# Nanobody replacements against a Mesorhizobium DUF982 protein

The target was a DUF982 domain-containing protein from Mesorhizobium: MDQLHFFSPVRISRGQGHPAEEIDSVAEAMMFLRKWPTGRRGPVYQCALNCCSAALSGQMSAEEARKAFTGFARITRLLDDDMALPVGGEGKASVHALRR

The starting nanobody, numbered sequentially along its chain: EVQLVESGGGLVQPGGSLRLSCAASGFDSSRKALYWVRQAPGKGLEWVSEISSRGNIIKYPQSVRGRFTISRDNAKNTLYLQMNSLRPEDTAVYYCAKDSPGGFFADNLEDIFVRGQGTLVTVSS

Computed backbone of the complex, before any changes:
């Protein structure tokens, strides 16, 4: 069931040297959240989970759920930088290379 | 059924070039990040290129940077890898890949990716 695609995917990564994963829908965001470690489920996790659940039930738009999931990913440092890295390769770029 | 079919491998001398292709079917490849991974003899999988669904974010590990170029044609559901300045250490089976759901949590690359049967690239001096 292909539900509630995002306008643009949320790109997440374990960190430098790992390939990114693209989360392209509310359903995919929910699958990710349900696998998130139980001991790390703080308030920003709960907000993302609640917003994605609300979107799946039709109470919230996919884009509002995307914003909540992005906030969770940002706080937990999962967001992959969507700019190409400068010369020097895989994620050893300077701070300015991490701009969106 | 998801299918990824690689082609374009072969024997090439050091310094040579090859262009690999991957035909994707059974999923909407235009909405997915796609990858090239390789497995050298006796080694584990190594990620060697990544391209975002929109084609605007492209990543390479240091081992291939400046020599390999990933590209995609979403209208044809096809992924490409242009390999230049090939070296003997590039000898491997090359696989086209997409992520699997929940792969972020996997402990090894084989569990992160759904991949095809691969195409052999041999670089011999």
């Amino acid at each position: 069931m292909d539900q509630l695609h995002f306008f643009s995917p949320v790109r997440i990564s374990r960190g430098q040297g790992h390939p990114a994963e693209e989360i392209d829908s509310v359903a995919e965001a929910m699958m990710f959240l349900r696998k998130w470690p139980t001991g790390r489920r703080g308030p920003v996790y709960q907000c993302a989970l609640n917003c994605c659940s609300a979107a799946l039930s039709g109470q919230m738009s996919a884009e509002e759920a995307r914003k909540a999931f992005t906030g969770f990913a940002r706080i937990t440092r999962l967001l992959d930088d969507d700019m190409a890295l400068p010369v020097g390769g895989e994620g050893k770029a300077s701070v300015h290379a991490l701009r969106r | 059924e998801v299918q990824l079919v690689e082609s374009g491998g072969g024997l090439v001398q050091p310094g040579g070039s090859l262009r690999l292709s991957c035909a994707a079917s059974g999923f909407d490849s235009s909405r997915k990040a796609l990858y090239w991974v390789r497995q050298a003899p006796g080694k584990g999988l190594e990620w060697v290129s990544e391209i975002s669904s929109r084609g605007n974010i492209i990543k390479y590990p240091q081992s291939v940077r400046g020599r390999f170029t990933i590209s995609r044609d979403n209208a044809k559901n096809t992924l490409y890898l242009q390999m230049n300045s090939l070296r003997p250490e590039d000898t491997a089976v090359y696989y086209c890949a997409k992520d699997s759901p929940g792969g972020f949590f996997a402990d090894n690359l084989e569990d992160i990716f759904v991949r095809g049967q691969g195409t052999l690239v041999t670089v011999s001096s």

All structures and binding outcomes described here were predicted by computation rather than measured.

## Step 1: A33Y/I57E/F104L

With A33Y/I57E/F104L, one replacement in each CDR, predicted affinity fell sharply, and the starting design remained the template. A33 had lain against target E22, I57 against target R11 and D82, and F104 against a patch including target F32 and L78. The variant could not be placed reliably. Tyrosine may have been too large for the alanine's space, but its effect was not isolated.

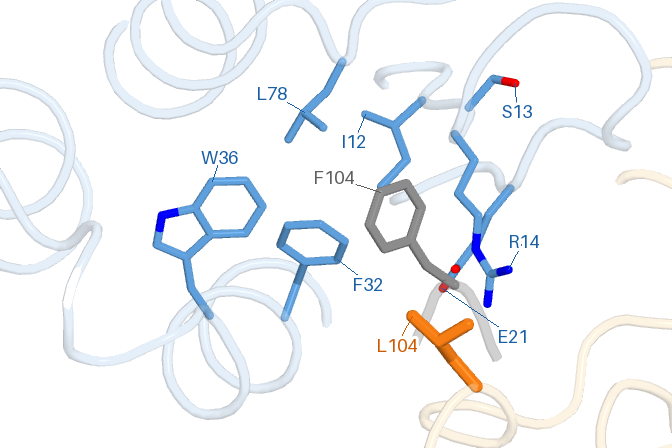
F104L laid onto the earlier pose near target R14, F32 and L78, with the old side chain gray, the new one orange and target residues blue. Only one of the repeated predictions is pictured each time, with dashes for its possible hydrogen bonds; the text goes by what most predictions agree on, which may be fewer bonds.

## Step 2: I57Y/F105L/I112K

I57Y in CDR2 with F105L/I112K in CDR3 came out ahead in the prediction and became the template. Y57 kept the packing on target R11 and hydrogen-bonded to target D81. L105, like the phenylalanine, met target F32, K35 and W36, but added backbone hydrogen bonds to target R14 and E21. Where I112 had lacked a steady partner, K112 reached target P19 and formed a salt bridge with E21. The pose shifted, bringing binder F104 against target E21, I23, E28, M31 and F32. Any of the three replacements could have contributed.

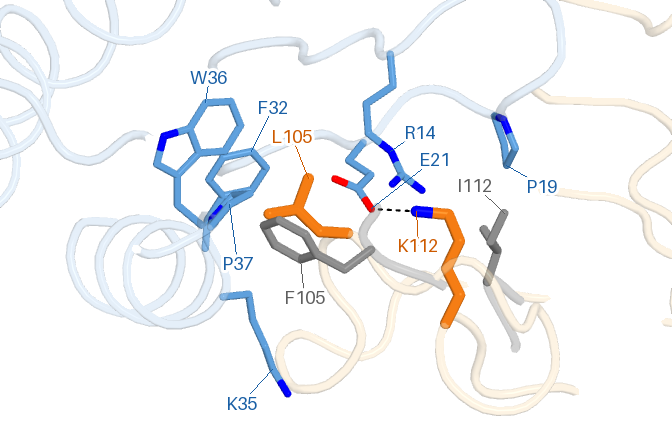
F105L/I112K beside target R14, P19, E21, F32, K35 and W36.

## Step 3: K59T/L105G/K112F

K59T in CDR2 with L105G/K112F in CDR3 was predicted to diminish binding greatly and was dropped. G105 retained none of the leucine's steady contacts, T59 lost the hydrogen bond to the target's H18 backbone, and F112 packed against target R14 and E21 without a salt bridge. Glycine removes hydrophobic surface and loosens a loop, making it a plausible contributor.

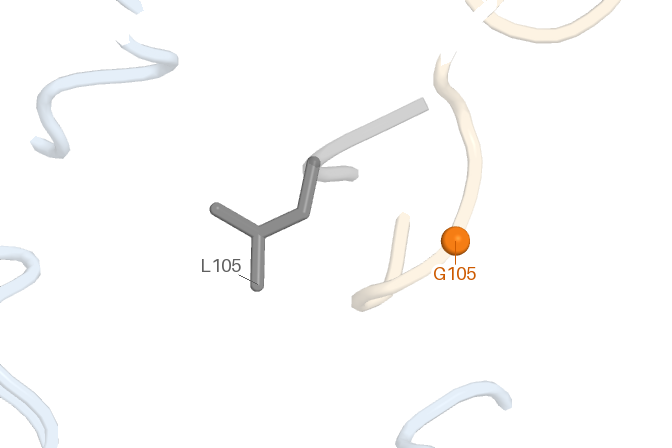
L105G, with the old binder laid onto the new pose.

## Step 4: Y35M/G102S

Y35M/G102S, in CDR1 and CDR3, gave a much poorer predicted binder than the template. Y35 had rested on target P19 and hydrogen-bonded to the A20 backbone; methionine, lacking both ring and hydroxyl, only grazed P19. S102 packed against target K35 instead of making the glycine's backbone hydrogen bond to it. Either loss could have unsettled the pose, which shifted.

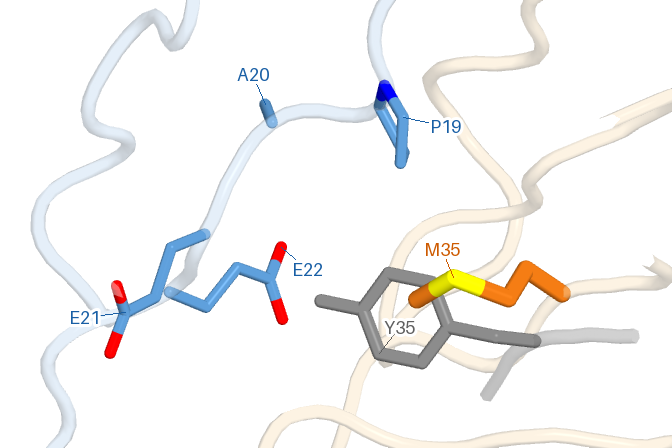
Y35M next to target P19, A20, E21 and E22.

## Step 5: S52N/A106P

Predicted affinity dropped steeply with S52N/A106P, so the template stood. In CDR2, S52 had brushed target R11 and E22, while in CDR3 the A106 backbone had hydrogen-bonded to target R14. No dependable pose emerged. Asparagine may have crowded its site, or proline, which is rigid and lacks an amide hydrogen, may have distorted CDR3.

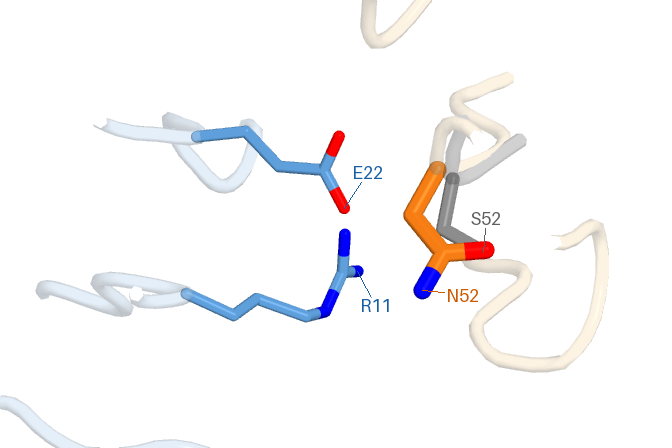
S52N laid onto the earlier pose, near target R11 and E22.

## Step 6: R54D/N56D/F104Y

R54D/N56D in CDR2 with F104Y in CDR3 was expected to reduce affinity and was set aside. R54 had hydrogen-bonded to the target's F7 backbone and lain along S8, whereas neither aspartate found a lasting partner. Y104 left target I23, E28 and M31 for I12, S13, R14 and L78, and binder residues 105 to 107 lost their polar links to target R14. Perhaps the added hydroxyl did not fit the phenylalanine's site.

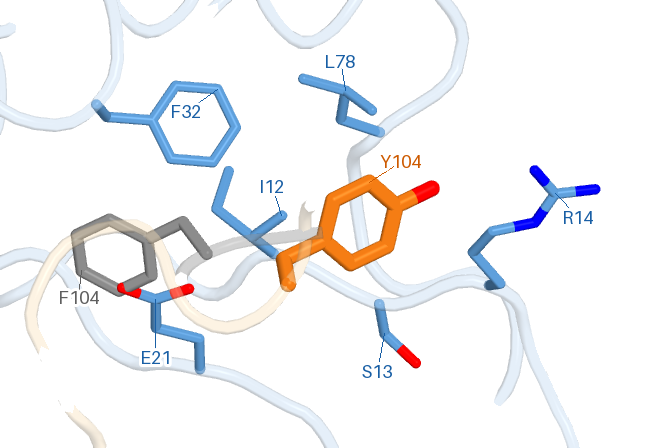
F104Y near target I12, R14, F32 and L78, with the old binder laid onto the new pose.

## Step 7: R31N

On its own, R31N in CDR1 came out far behind the template in the prediction. Arginine had packed against target H5, hydrogen-bonded to the F6 backbone and formed a salt bridge with D24. The short, neutral asparagine merely skimmed target E22 and D24, suggesting that this site needed arginine's reach, its charge or both.

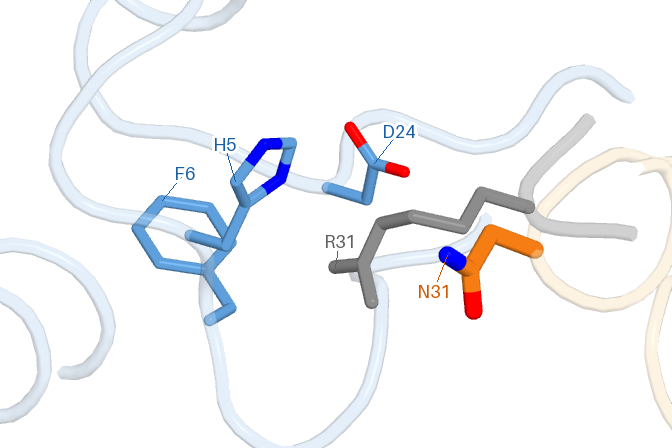
R31N beside target H5, F6 and D24.

## Step 8: D107S

D107S in CDR3 left predicted affinity about level and was not adopted. Serine gave up the aspartate's salt bridge with target R14 and made no steady contact in return. That charge pair was apparently dispensable, as can happen when water competes well for both partners.

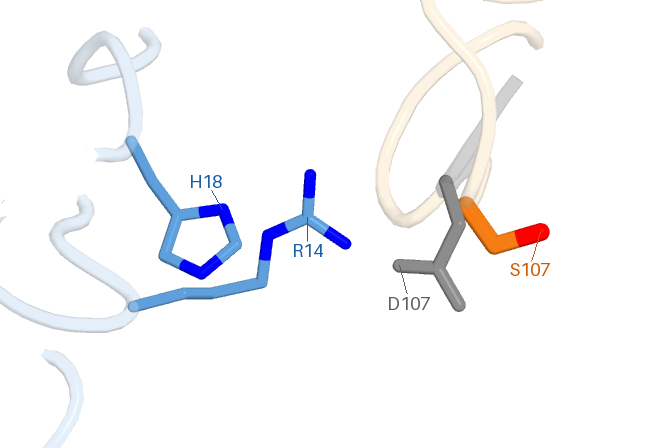
D107S near target R14 and H18.

## Step 9: K112A

The prediction hardly changed with K112A in CDR3, and the template kept its lysine. Alanine lost the packing on target P19 and the salt bridge with E21. New backbone hydrogen bonds, from binder P101 to target K35 and binder G102 to target E21, may have compensated.

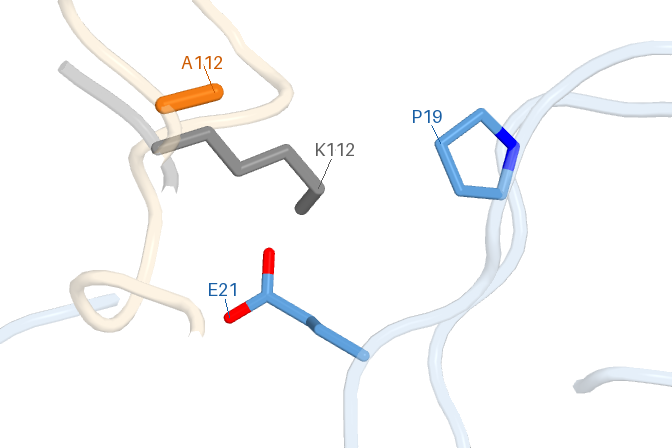
K112A facing target P19 and E21.

## Step 10: R54L/L105I

R54L/L105I, in CDR2 and CDR3, made a poorer predicted binder and was discarded. L54 lost the arginine's hold on target F7 and S8. I105 still lay against target F32, K35 and W36, but without the backbone hydrogen bonds to R14 and E21. Isoleucine branches close to the backbone and may have altered the loop's shape, though losing R54 could equally explain the result.

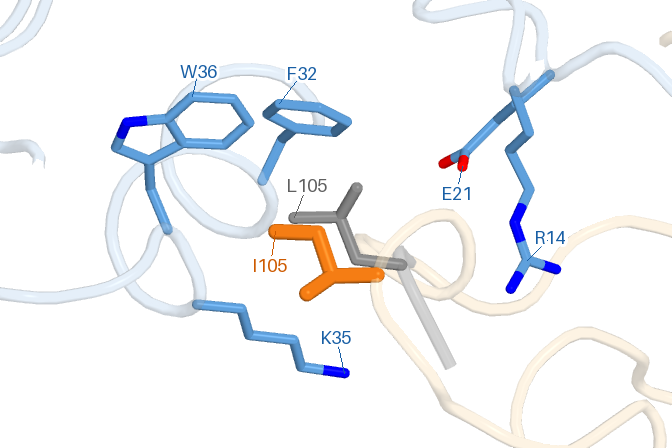
L105I among target R14, E21, F32, K35 and W36.

## Step 11: A106S/K112M

A106S/K112M in CDR3 roughly tied with the template in predicted binding and did not replace it. S106 only brushed target R14, to which the alanine's backbone had hydrogen-bonded. M112 stayed on target P19 but could not pair with the charge of E21. Again, that salt bridge appeared optional.

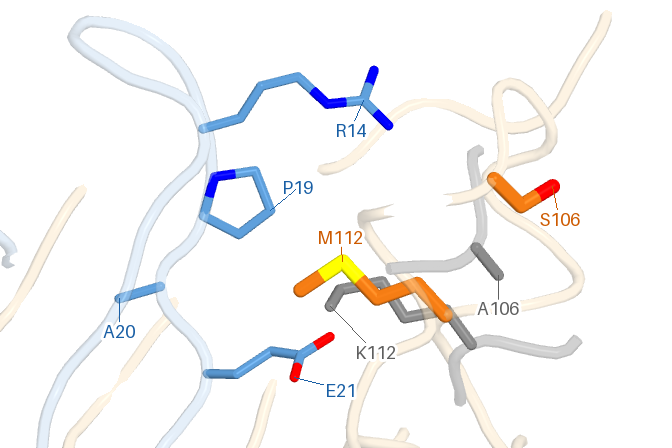
A106S/K112M alongside target R14, P19, A20 and E21.

## Step 12: D99I/K112I

Predicted affinity held about steady with D99I/K112I in CDR3, leaving the template unchanged. D99 had made only glancing contact with target A20, E21 and E22, whereas I99 packed against E21. I112 lost the lysine's contacts with target P19 and E21. Gain and loss may have cancelled, or neither mattered much.

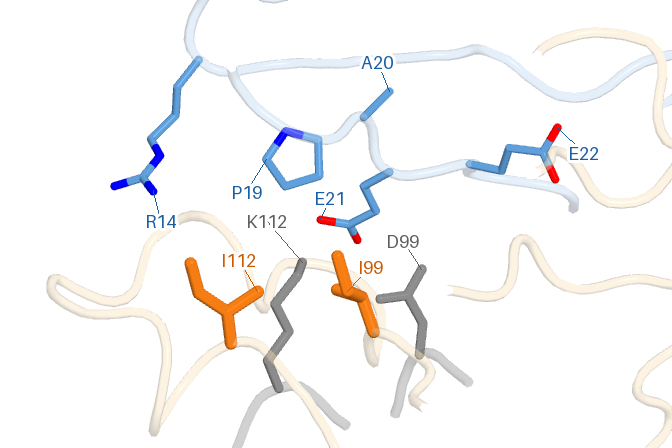
D99I/K112I near target R14, P19, E21 and E22.

## Step 13: N56R

N56R in CDR2 lowered predicted affinity and was not kept. Neither side chain contacted the target consistently, so direct contacts did not explain the result. The pose shifted, and binder K59 left the target's H18 backbone for a place near R11 and D80, but it had also approached that pair in steps with no predicted cost.

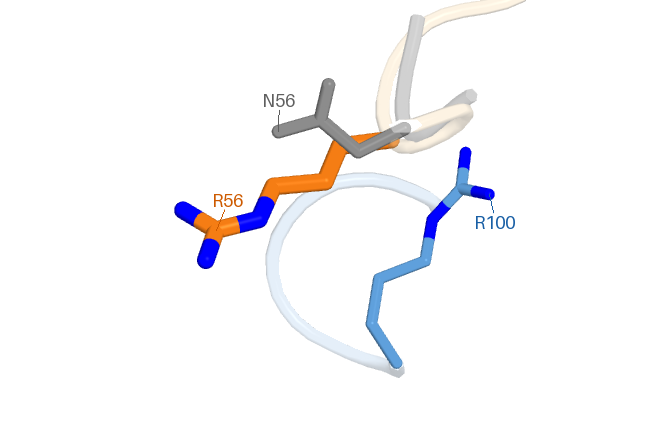
N56R with target R100.

## Step 14: S52H/K59T

The CDR2 pair S52H/K59T was expected to reduce affinity severely, and the template stayed. No trustworthy pose was found. Histidine may have been too bulky for the serine's place beside target R11 and E22, and threonine too short to reach the target's H18 backbone as lysine had.

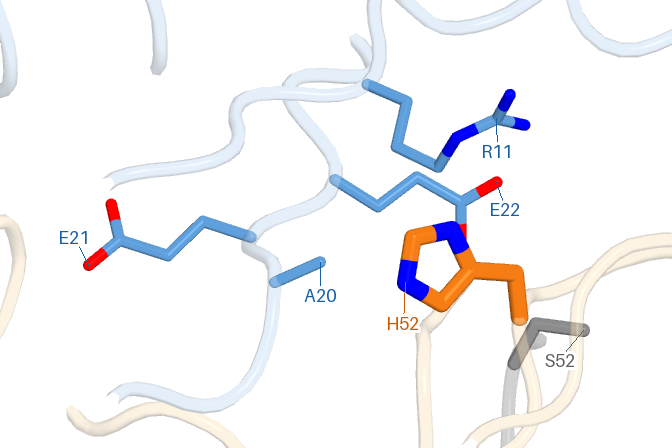
S52H beside target R11, A20, E21 and E22.

## Step 15: Y35M/S52Q

Y35M/S52Q, in CDR1 and CDR2, fell behind the template in the prediction. The nanobody adopted a different pose, with Q52 against target P19 and M35 making none of the tyrosine's contacts with target P19 and A20. Each enlargement of S52 had now accompanied a predicted loss, consistent with limited room, though always alongside another replacement.

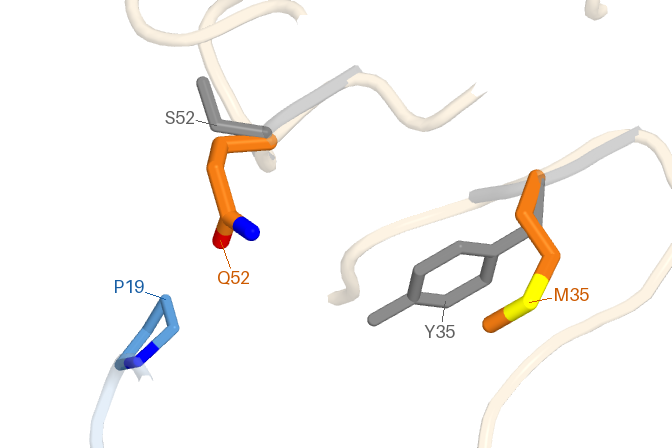
Y35M/S52Q near target P19, with the old binder laid onto the new pose.

## Step 16: E50F

E50F in CDR2 was predicted to boost binding, and this variant became the template. Glutamate had formed a salt bridge with target R11, packed against P19 and A20, and hydrogen-bonded to the A20 backbone. Phenylalanine simply rested on target A20. Burying a carboxylate means stripping away its water, and those polar contacts may not have repaid that cost, leaving a hydrophobic ring better suited.

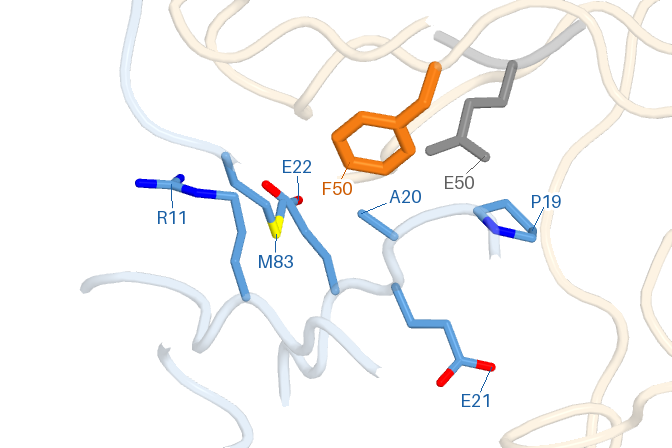
E50F among target R11, P19, A20 and E22.

## Step 17: G55S/K112F

With G55S/K112F, in CDR2 and CDR3, predicted affinity fell far below that of the new template. Position 55 had no steady target contact before or after, although serine could have strained a turn suited to glycine. F112 kept target P19 but lost E21, and the pose shifted. Since other replacements had shed that salt bridge harmlessly, the ring's bulk or the missing glycine seemed a likelier cause.

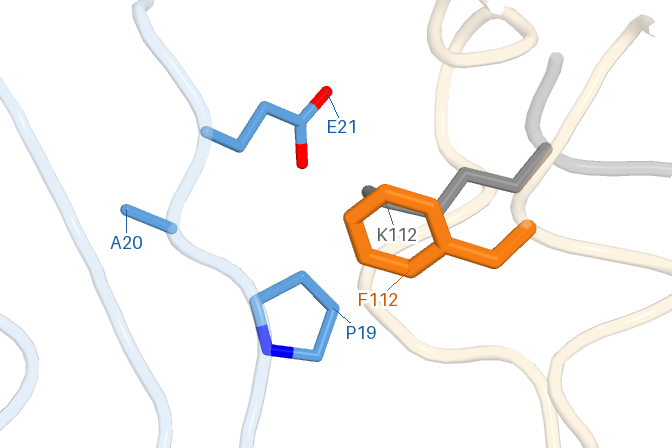
K112F beside target P19, A20 and E21.

## Step 18: F104W

F104W in CDR3 was a poorer predicted binder, so phenylalanine stayed. Tryptophan kept target F32 but exchanged E21, I23, E28 and M31 for R14 and L78, while neighbouring binder L105 lost its grip on target R14. Tyrosine had moved similarly, suggesting that larger aromatics did not fit the site F104 occupied.

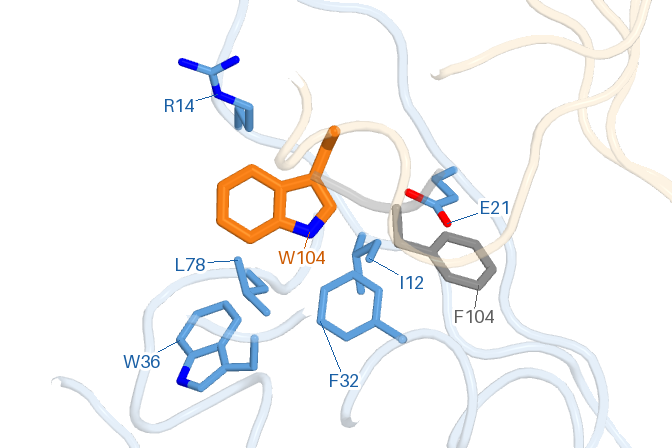
F104W near target R14, F32 and L78, with the old binder laid onto the new pose.

## Step 19: K59Q/D107E

Predicted affinity rose with K59Q/D107E, in CDR2 and CDR3, and both replacements were kept. In the template, K59 had hydrogen-bonded to the target backbone at G15 and H18 and lain against Q16. Q59 bonded to target H18 and A20 and packed against P19 between them. E107 preserved the salt bridge with target R14. Glutamine's amide both donates and accepts hydrogen bonds, which may suit exposed backbone, but its contribution was not separated from that of E107.

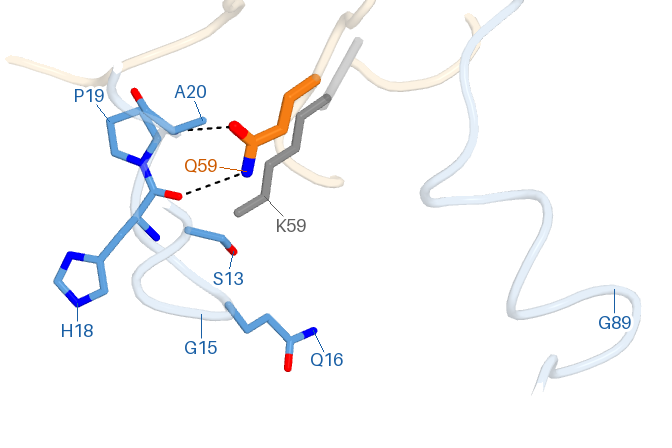
K59Q beside target G15, Q16, H18, P19 and A20.

## The resulting design

The best design carried E50F/I57Y/K59Q/F105L/D107E/I112K and was a far better predicted binder than the start, with a confidently modelled interface: EVQLVESGGGLVQPGGSLRLSCAASGFDSSRKALYWVRQAPGKGLEWVSFISSRGNYIQYPQSVRGRFTISRDNAKNTLYLQMNSLRPEDTAVYYCAKDSPGGFLAENLEDKFVRGQGTLVTVSS

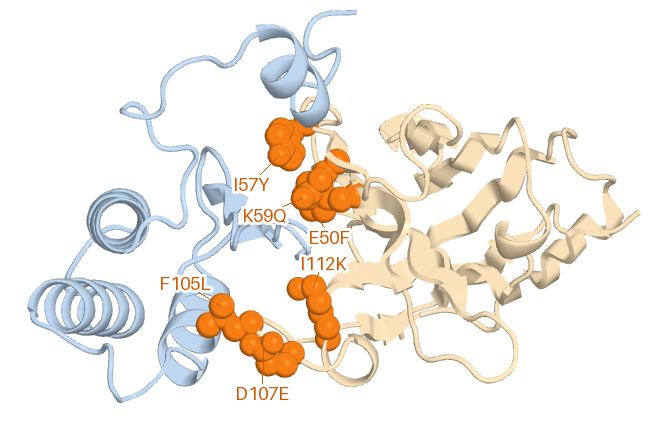
The whole final complex, with the target pale blue, the binder pale orange and side chains that differ from the start as orange spheres.

## What this target wants from a binder

The predictions favored hydrophobic CDR3 side chains against the target helix bearing F32 and K35: phenylalanine at binder position 104 and leucine at 105, whose backbone also bonded to target R14 and E21. Along the target's H18 to A20 loop, they favored aromatic packing and neutral hydrogen bonding, supplied by binder Y35, F50 and Q59.

Arginine at 31, facing target H5 and D24, had the strongest support from a single replacement. The favored design also set binder K32 against target E28, S53 against target E22, R54 against the target's F7 backbone and Y57 against target R11. The salt bridges from binder positions 107 and 112 could each be lost with little predicted effect.

The predictions argued directly against asparagine at 31, arginine at 56 and tryptophan at 104, and preferred phenylalanine to glutamate at 50. Less certainly, because these replacements came in combinations, they disfavored enlarging A33, S52 or G55, removing Y35 or R54, and placing threonine at 59, glycine or isoleucine at 105, proline at 106 or phenylalanine at 112.